# Shaping a nanobody against carbamoylphosphate synthase

The target is the carbamoylphosphate synthase large subunit from Solibacillus, possibly a single domain of it.

Target sequence: MPENGYDNYEVEAVLNTINRELAHKYIITELMIRTLERDRQHTEAFKMKDVMDKLFEQAIRKAKDELLALKNEMGKIGLRKQDEKKLDDTVTVYYFVQRGISDELRYMNYALRNHTMKEIERLLNIK

Starting nanobody: EVQLVESGGGLVQAGGSLRLSCVASGISIAGGFNAWYRQPPGNERDWVATIYLRLTFYADSVKGRFTVSRDNAKNTLYLQMNSLEPEDTATYYCWDSIAEIWGQGTLVTVSS

A model of the two together, with the target as the first chain:
Amino acid sequence: MPENGYDNYEVEAVLNTINRELAHKYIITELMIRTLERDRQHTEAFKMKDVMDKLFEQAIRKAKDELLALKNEMGKIGLRKQDEKKLDDTVTVYYFVQRGISDELRYMNYALRNHTMKEIERLLNIK
Amino acid sequence: EVQLVESGGGLVQAGGSLRLSCVASGISIAGGFNAWYRQPPGNERDWVATIYLRLTFYADSVKGRFTVSRDNAKNTLYLQMNSLEPEDTATYYCWDSIAEIWGQGTLVTVSS
């Protein structure tokens, strides 16, 4: 724990709600990995397979490293994902618990897609 | 209903230009692979160009002459074809990786 104002901020965040920012980062990073793995399946469809496969391999490895760091950070505050449920074609809900406090994060599916694309672009260093 | 619809094909003289469009409906093409293929008369379907996010890739035969782009707001894939040659004559198809579907094709004829 930081020795200054962060102590007050961390306590206040725990008392009011789960760490929704950390939960959001976990959700998007996990989706990024799923999306990259799905898209890697199609790299064989064109003649630049070797270049694209190396690009995806490096991106997936980096994303998995980021996910492990997020899991460690979540563990320090007792945050974990319990479930996810696609309610329909437009909405997905993620369920989290932090030290006995339950919360849910609701997303429009287009927003999940947009966040995931932005994170993949960052990971691939695309401007 | 999920579909891709190509347009913009036609007859053009060698050295000319055409712009093909592929409008997607029922799905968003953002975030997946989109590609252009072409099938010359009596031949197999050949890869032309691919776009993934902002990365683009081209067959050697079209590099420097063709440009693939995507307008996510219009849910449309484009192929700008410059310096056309008679060997570019083909039916051009767009493809989407998320739905794994093809469009119906648009015919491009390049006369000498």
């Amino acid at each position: 724990m930081p020795e200054n104002g962060y102590d007050n901020y961390e306590v206040e965040a725990v008392l009011n709600t789960i760490n929704r920012e950390l939960a959001h980062k976990y959700i998007i990073t996990e989706l990024m990995i799923r999306t990259l793995e799905r898209d890697r399946q199609h790299t064989e469809a064109f003649k630049m397979k070797d270049v694209m496969d190396k690009l995806f391999e490096q991106a997936i490895r980096k994303a998995k490293d980021e996910l492990l760091a997020l899991k460690n950070e979540m563990g320090k505050i007792g945050l974990r994902k319990q479930d996810e449920k696609k309610l329909d074609d437009t909405v997905t809900v993620y369920y989290f618990v932090q030290r006995g406090i339950s919360d849910e994060l609701r997303y429009m599916n287009y927003a999940l897609r947009n966040h995931t694309m932005k994170e993949i672009e960052r990971l691939l260093n695309i401007k | 209903e999920v579909q891709l619809v190509e347009s913009g094909g036609g007859l053009v003289q060698a050295g000319g230009s055409l712009r093909l469009s592929c409008v997607a409906s029922g799905i968003s093409i953002a975030g997946g692979f989109n590609a252009w293929y072409r099938q010359p008369p009596g031949n197999e379907r050949d890869w032309v160009a691919t776009i993934y996010l902002r990365l683009t890739f081209y067959a050697d035969s079209v590099k420097g002459r063709f440009t693939v782009s995507r307008d996510n707001a219009k849910n449309t894939l484009y192929l700008q074809m410059n310096s056309l040659e008679p060997e570019d004559t083909a039916t051009y198809y767009c493809w989407d990786s998320i739905a794994e579907i093809w469009g119906q094709g648009t015919l491009v004829t390049v006369s000498s």

The site is mostly helical. It combines hydrophobic target residues (Phe46, Met48, Met52, Phe56, Met117, Ile126) with polar ones (Arg38, Asp39, His42, Arg113, Glu121). Numbering runs sequentially along each chain, without an antibody scheme.

All structures and outcomes here are computed predictions, plausible but untested by experiment. Each variant is made from the baseline, the best design so far, and compared with it.

## E100R

Binder Glu100, in CDR3, rests against target His42. What does reversing its charge do?

Prediction: The variant ranks lower, with no reliable binding position. Arginine may be too long or too positive beside the histidine.

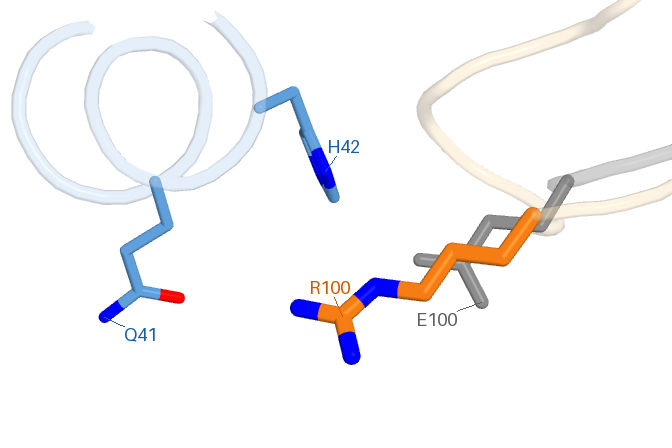
E100R near target Gln41 and His42, with the old side chain gray, the new one orange and target residues blue. The close-ups each come from a single predicted structure, whose polar contacts are dashed; the description keeps to bonds found in a majority of the models.

## Y52N

Binder Tyr52, in CDR2, hydrogen-bonds to target Asp39 and packs against Asp39 and Phe56. How does asparagine compare?

Prediction: The modelled interface deteriorates sharply, and the nanobody's placement becomes uncertain. Asparagine can donate hydrogen bonds but probably lacks the ring's reach and packing surface.

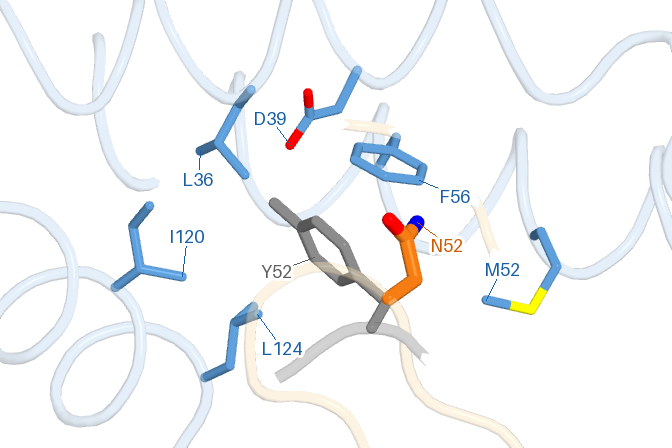
Y52N with target Asp39, Phe56 and their neighbours.

## R54K

Binder Arg54, in CDR2, touches target Ile126 and hydrogen-bonds to the Lys127 backbone. What happens with lysine?

Prediction: The ranking barely moves, so arginine stays. Lysine keeps the target Ile126 contact and trades the backbone bond for a salt bridge to Glu121, apparently an even exchange.

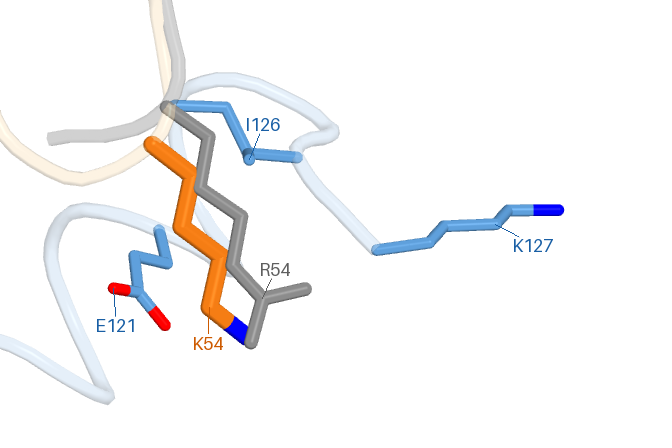
R54K with target Glu121, Ile126 and Lys127.

## I98L

Binder Ile98, in CDR3, grazes target Arg38. What does its isomer leucine change?

Prediction: The predicted effect is neutral, and the baseline stands. Leucine packs more fully against target Arg38, seemingly to little benefit.

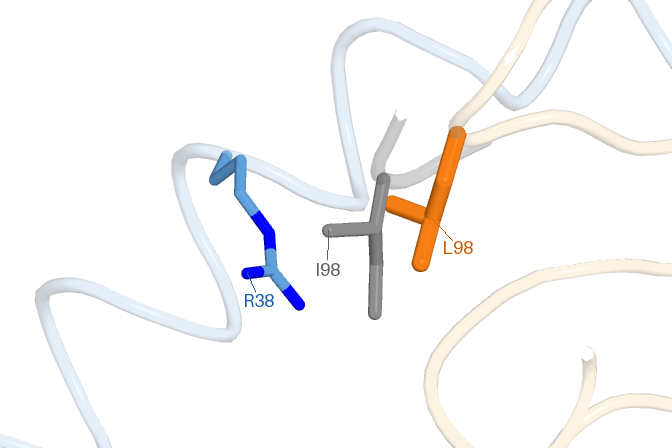
I98L beside target Arg38.

## F33N

Binder Phe33, in CDR1, nestles among target Asp39, His42, Thr43, Phe46, Met52 and Phe56. How does asparagine fare here?

Prediction: Predicted affinity decreases, and no dependable pose emerges. A small amide probably leaves this partly hydrophobic pocket underfilled.

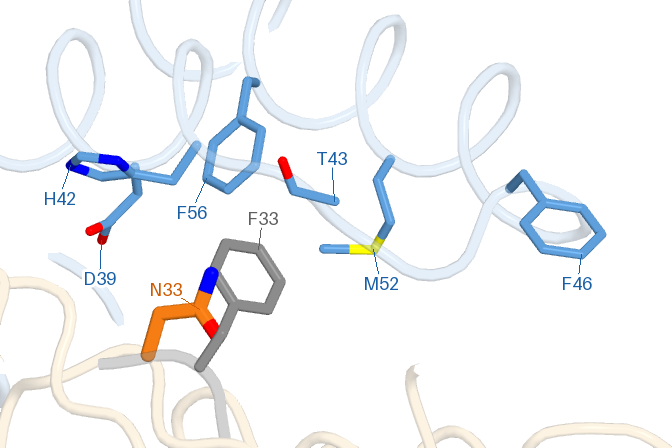
F33N among target His42, Phe46 and Phe56.

## R54E

Binder Arg54 meets target Ile126 and Lys127 at the chain's end. What follows from a negative charge here?

Prediction: Predicted affinity is essentially unchanged, and arginine remains. Glutamate loses the backbone bond but still touches target Ile126, suggesting that charge matters little at this position.

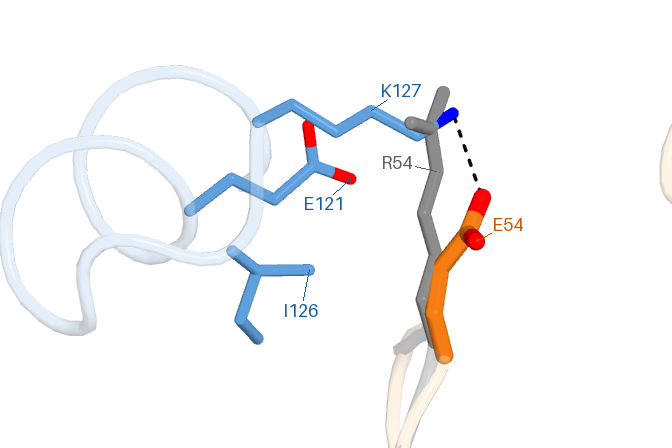
R54E with target Glu121, Ile126 and Lys127.

## Y52L

Binder Tyr52 engages both target Asp39 and Phe56. What is the effect of a purely hydrophobic leucine?

Prediction: The predicted effect is negative, though milder than with asparagine, and the binding geometry is unresolved. Leucine may supply some hydrophobic bulk, but its side chain cannot hydrogen-bond.

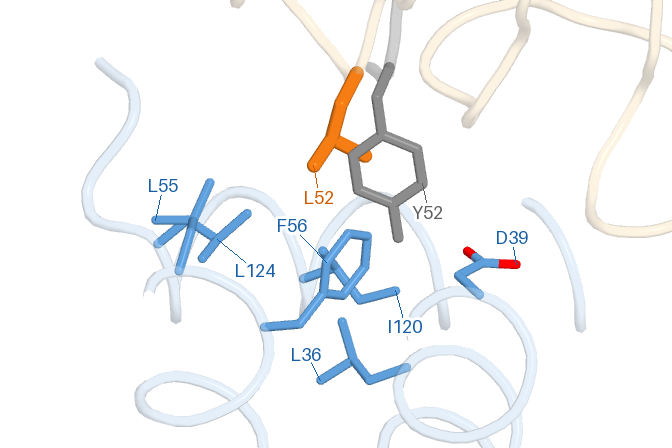
Y52L among target Leu36, Asp39 and Phe56.

## Y52G

What happens when glycine removes the binder Tyr52 side chain from beside target Asp39 and Phe56?

Prediction: This variant ranks far lower and cannot be placed with confidence. Lost packing, a lost hydrogen bond and a floppier loop could all contribute.

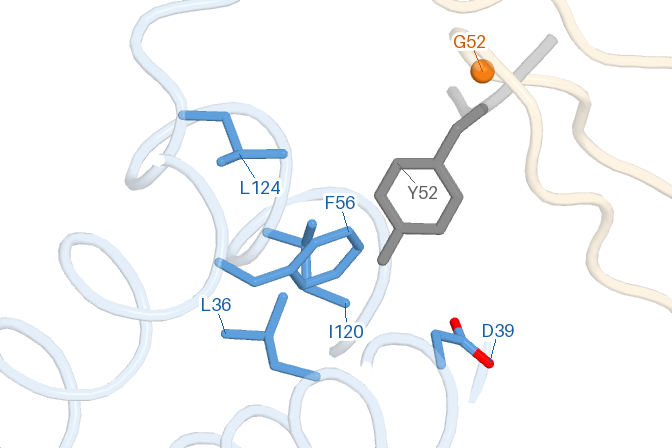
Y52G with target Asp39, Phe56 and Leu124.

## F33Q and R54V

Binder Phe33 occupies the pocket around target Phe46, while binder Arg54 touches target Ile126 and Lys127. How do glutamine and valine, respectively, compare?

Prediction: The modelled interface deteriorates, leaving the pose in doubt. Earlier variants make the loss of phenylalanine the likelier cause, but neither substitution is tested alone.

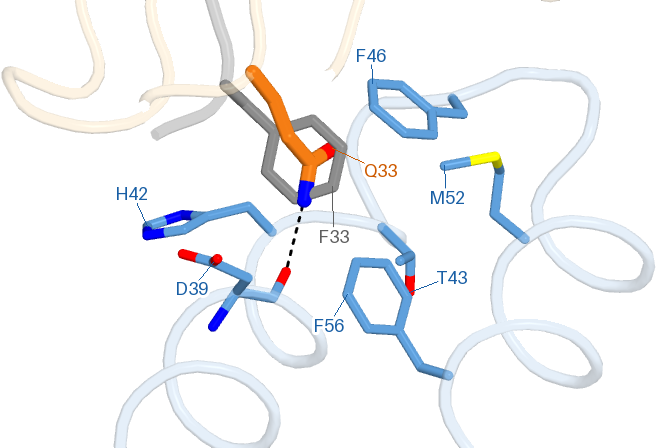
F33Q among target Asp39, Phe46 and Phe56.

## T50V

Binder Thr50, in CDR2, lies against target Phe46. What does swapping its hydroxyl for a methyl do?

Prediction: The modelled interface improves, and T50V enters the baseline. Valine keeps the contact, probably suiting the aromatic ring better because it is nonpolar. Binder Tyr52 gains contact with target Leu124. Meanwhile, binder Tyr37 loses its hydrogen bond to the target Ala45 backbone, and binder Glu100 leaves target His42.

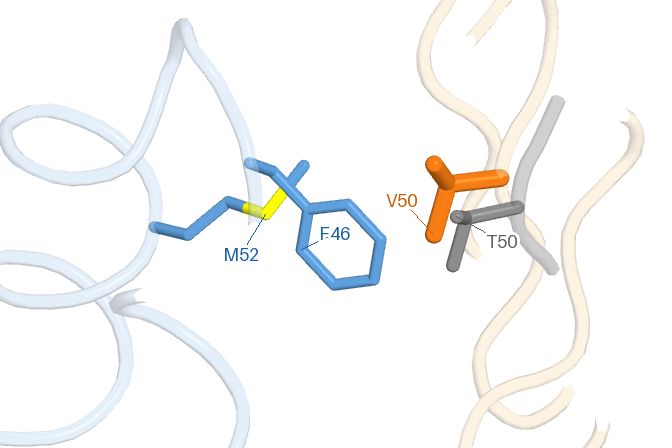
T50V with target Phe46 and Met52.

## Y52I and A99G

Binder Tyr52 now contacts target Asp39, Phe56 and Leu124, whereas binder Ala99, in CDR3, has no consistent partner. What do isoleucine and glycine do together?

Prediction: Predicted affinity decreases greatly, with no trustworthy pose. Losing tyrosine again is the likely reason, although glycine may also loosen CDR3.

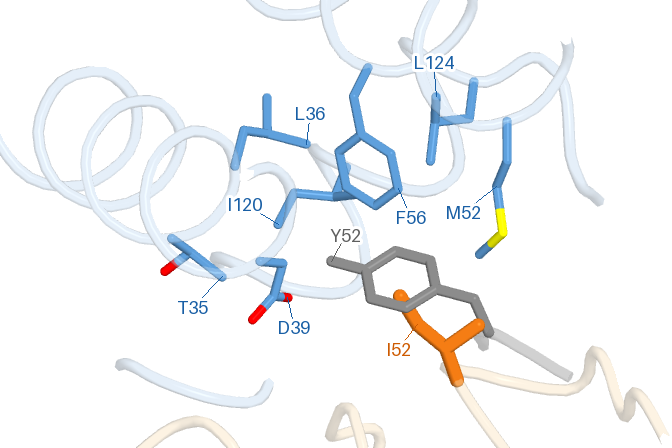
Y52I with target Asp39, Phe56 and Leu124.

## F33P

Binder Phe33 reaches from target Asp39 and His42 across to Phe46 and Phe56. How does proline's ring compare?

Prediction: The design ranks lower. Proline retains only target Asp39 and Phe46, presumably being too compact for the pocket. Binder Glu100 regains target His42, evidently without compensating.

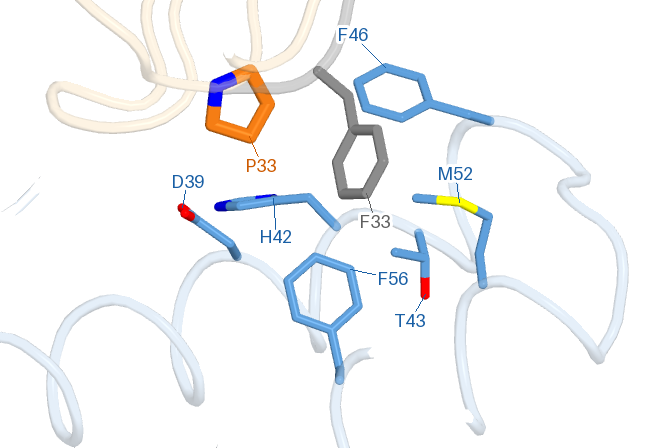
F33P among target Asp39, His42 and Phe46.

## I98V

Binder Ile98 now brushes target Arg38 and Asp39. What does trimming it to valine do?

Prediction: The predicted effect is positive, and I98V is carried forward. Valine only skims target Arg38, while binder Glu100 returns to target His42. These small shifts do not clearly explain the gain.

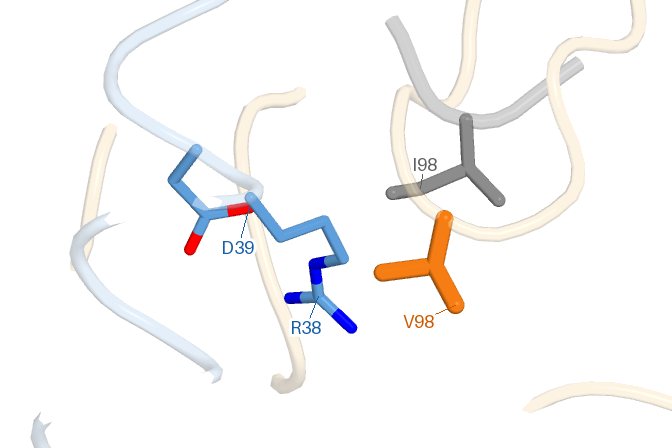
I98V beside target Arg38 and Asp39.

## L53V

Binder Leu53, in CDR2, contacts target Met117, Ile120, Glu121 and Ile126. How does the shorter valine fare?

Prediction: Predicted affinity increases, so L53V joins the baseline. Valine touches only target Met117 and Ile126, but binder Ser28 gains a hydrogen bond to target Arg113, and binder Tyr52 reaches target Met117. A smaller side chain may let neighbouring residues settle closer.

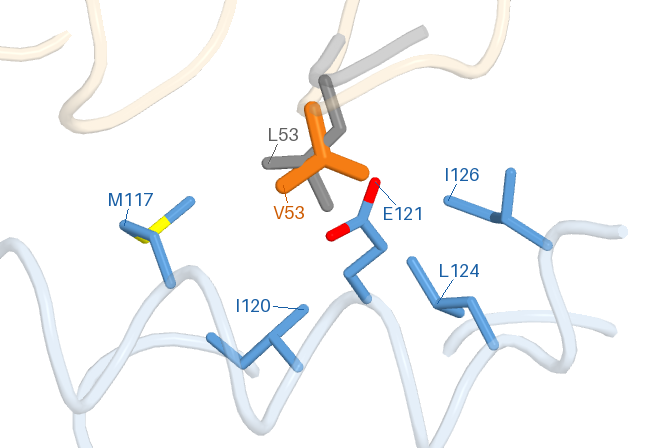
L53V with target Met117, Ile120, Glu121 and Ile126.

## F33L

Binder Phe33 now touches target Asp39, His42, Thr43, Phe46 and Phe56. What happens with leucine, hydrophobic but not aromatic?

Prediction: The modelled interface deteriorates. Leucine misses target Thr43 and Phe56, suggesting that the pocket needs the larger ring. Elsewhere, the binder gains backbone hydrogen bonds to target Arg113 but loses its backbone bond to Arg38 and its CDR2 packing against Met117.

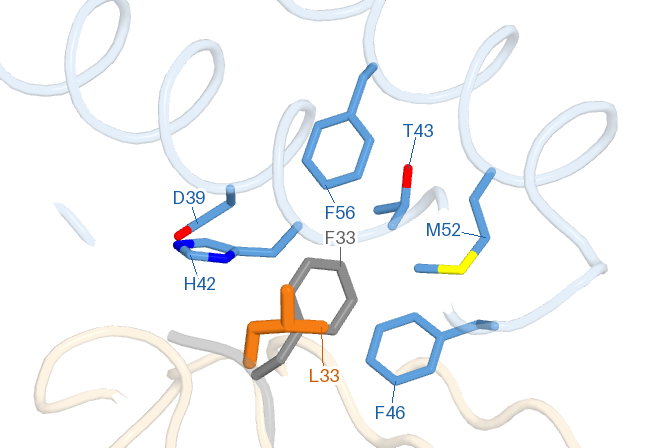
F33L among target Thr43, Phe46 and Phe56.

## A30Y and F57W

Binder Ala30, in CDR1, just reaches target Met117, and binder Phe57, in CDR2, covers target Met48 and Met52. What does enlarging both do?

Prediction: The pair ranks higher, and both are kept. Tyrosine packs against target Met117, while tryptophan retains Met48 and Met52. Broad aromatic faces plausibly suit flexible methionines, though either substitution could account for the gain.

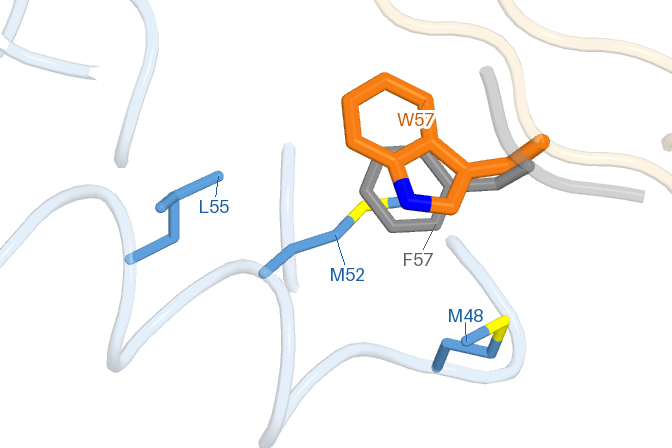
F57W with target Met48, Met52 and Leu55.

## Y52D

Binder Tyr52 still bonds to target Asp39 and touches Phe56 and Leu124. How does aspartate compare?

Prediction: The predicted effect is strongly negative, and the docking is uncertain. Aspartate removes the ring and probably repels target Asp39.

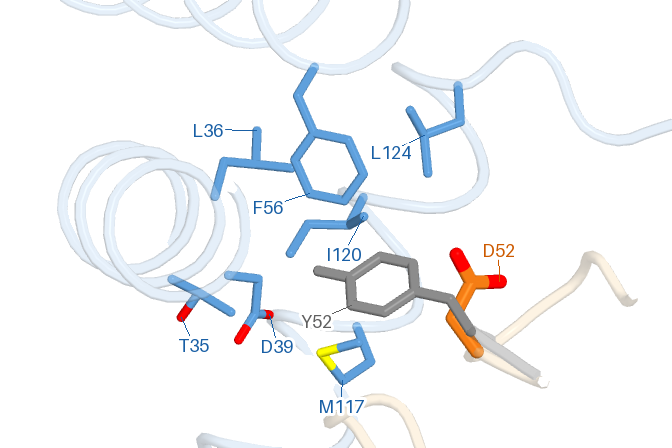
Y52D, laid onto the baseline's pose, with target Asp39, Phe56 and Leu124.

## Y30S and V50T

Binder Tyr30 leans on target Met117, and binder Val50 on target Phe46. What do serine and threonine bring?

Prediction: Predicted affinity decreases, so neither is kept. Serine exchanges the methionine contact for a hydrogen bond to target Arg113. Threonine still touches target Phe46, now joined by binder Trp95. Undoing the favourable T50V probably contributes, while serine's share is unknown.

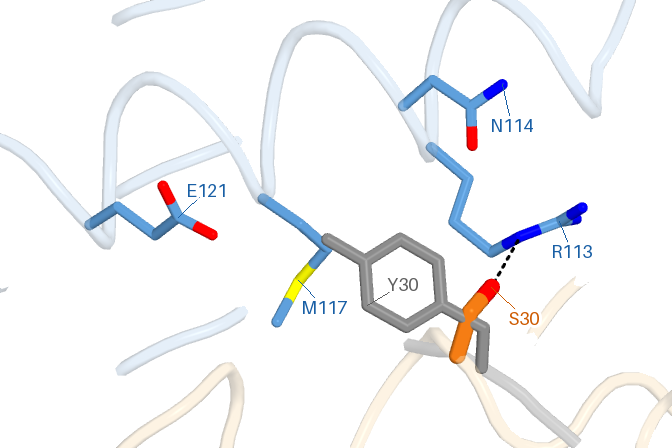
Y30S with target Arg113 and Met117.

## The final design

The best design carries A30Y, T50V, L53V, F57W and I98V. It ranks far higher than the start, and its interface is predicted with confidence.

Final sequence: EVQLVESGGGLVQAGGSLRLSCVASGISIYGGFNAWYRQPPGNERDWVAVIYVRLTWYADSVKGRFTVSRDNAKNTLYLQMNSLEPEDTATYYCWDSVAEIWGQGTLVTVSS

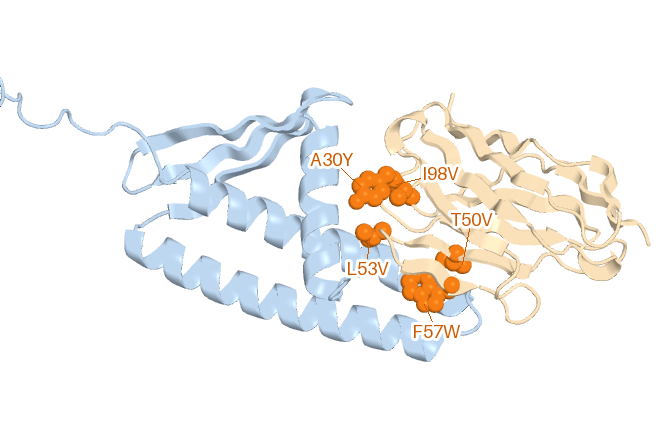
The final complex, with the target pale blue, the binder pale orange and side chains that differ from the start as orange spheres.

## What this target wants from a binder

The predictions favour two aromatic anchors on the binder: Phe33, filling the pocket between target His42, Phe46 and Phe56, and Tyr52, combining hydrophobic packing with a hydrogen bond to target Asp39.

Around them, they favour compact valines at binder positions 50, 53 and 98, even where that means less contact. Binder Tyr30 and Trp57, facing the target's methionines, are supported as a pair. Binder position 54 tolerates either charge.

The substitutions to avoid are smaller or non-aromatic residues at either anchor, arginine at binder position 100, and a return to polar threonine against target Phe46.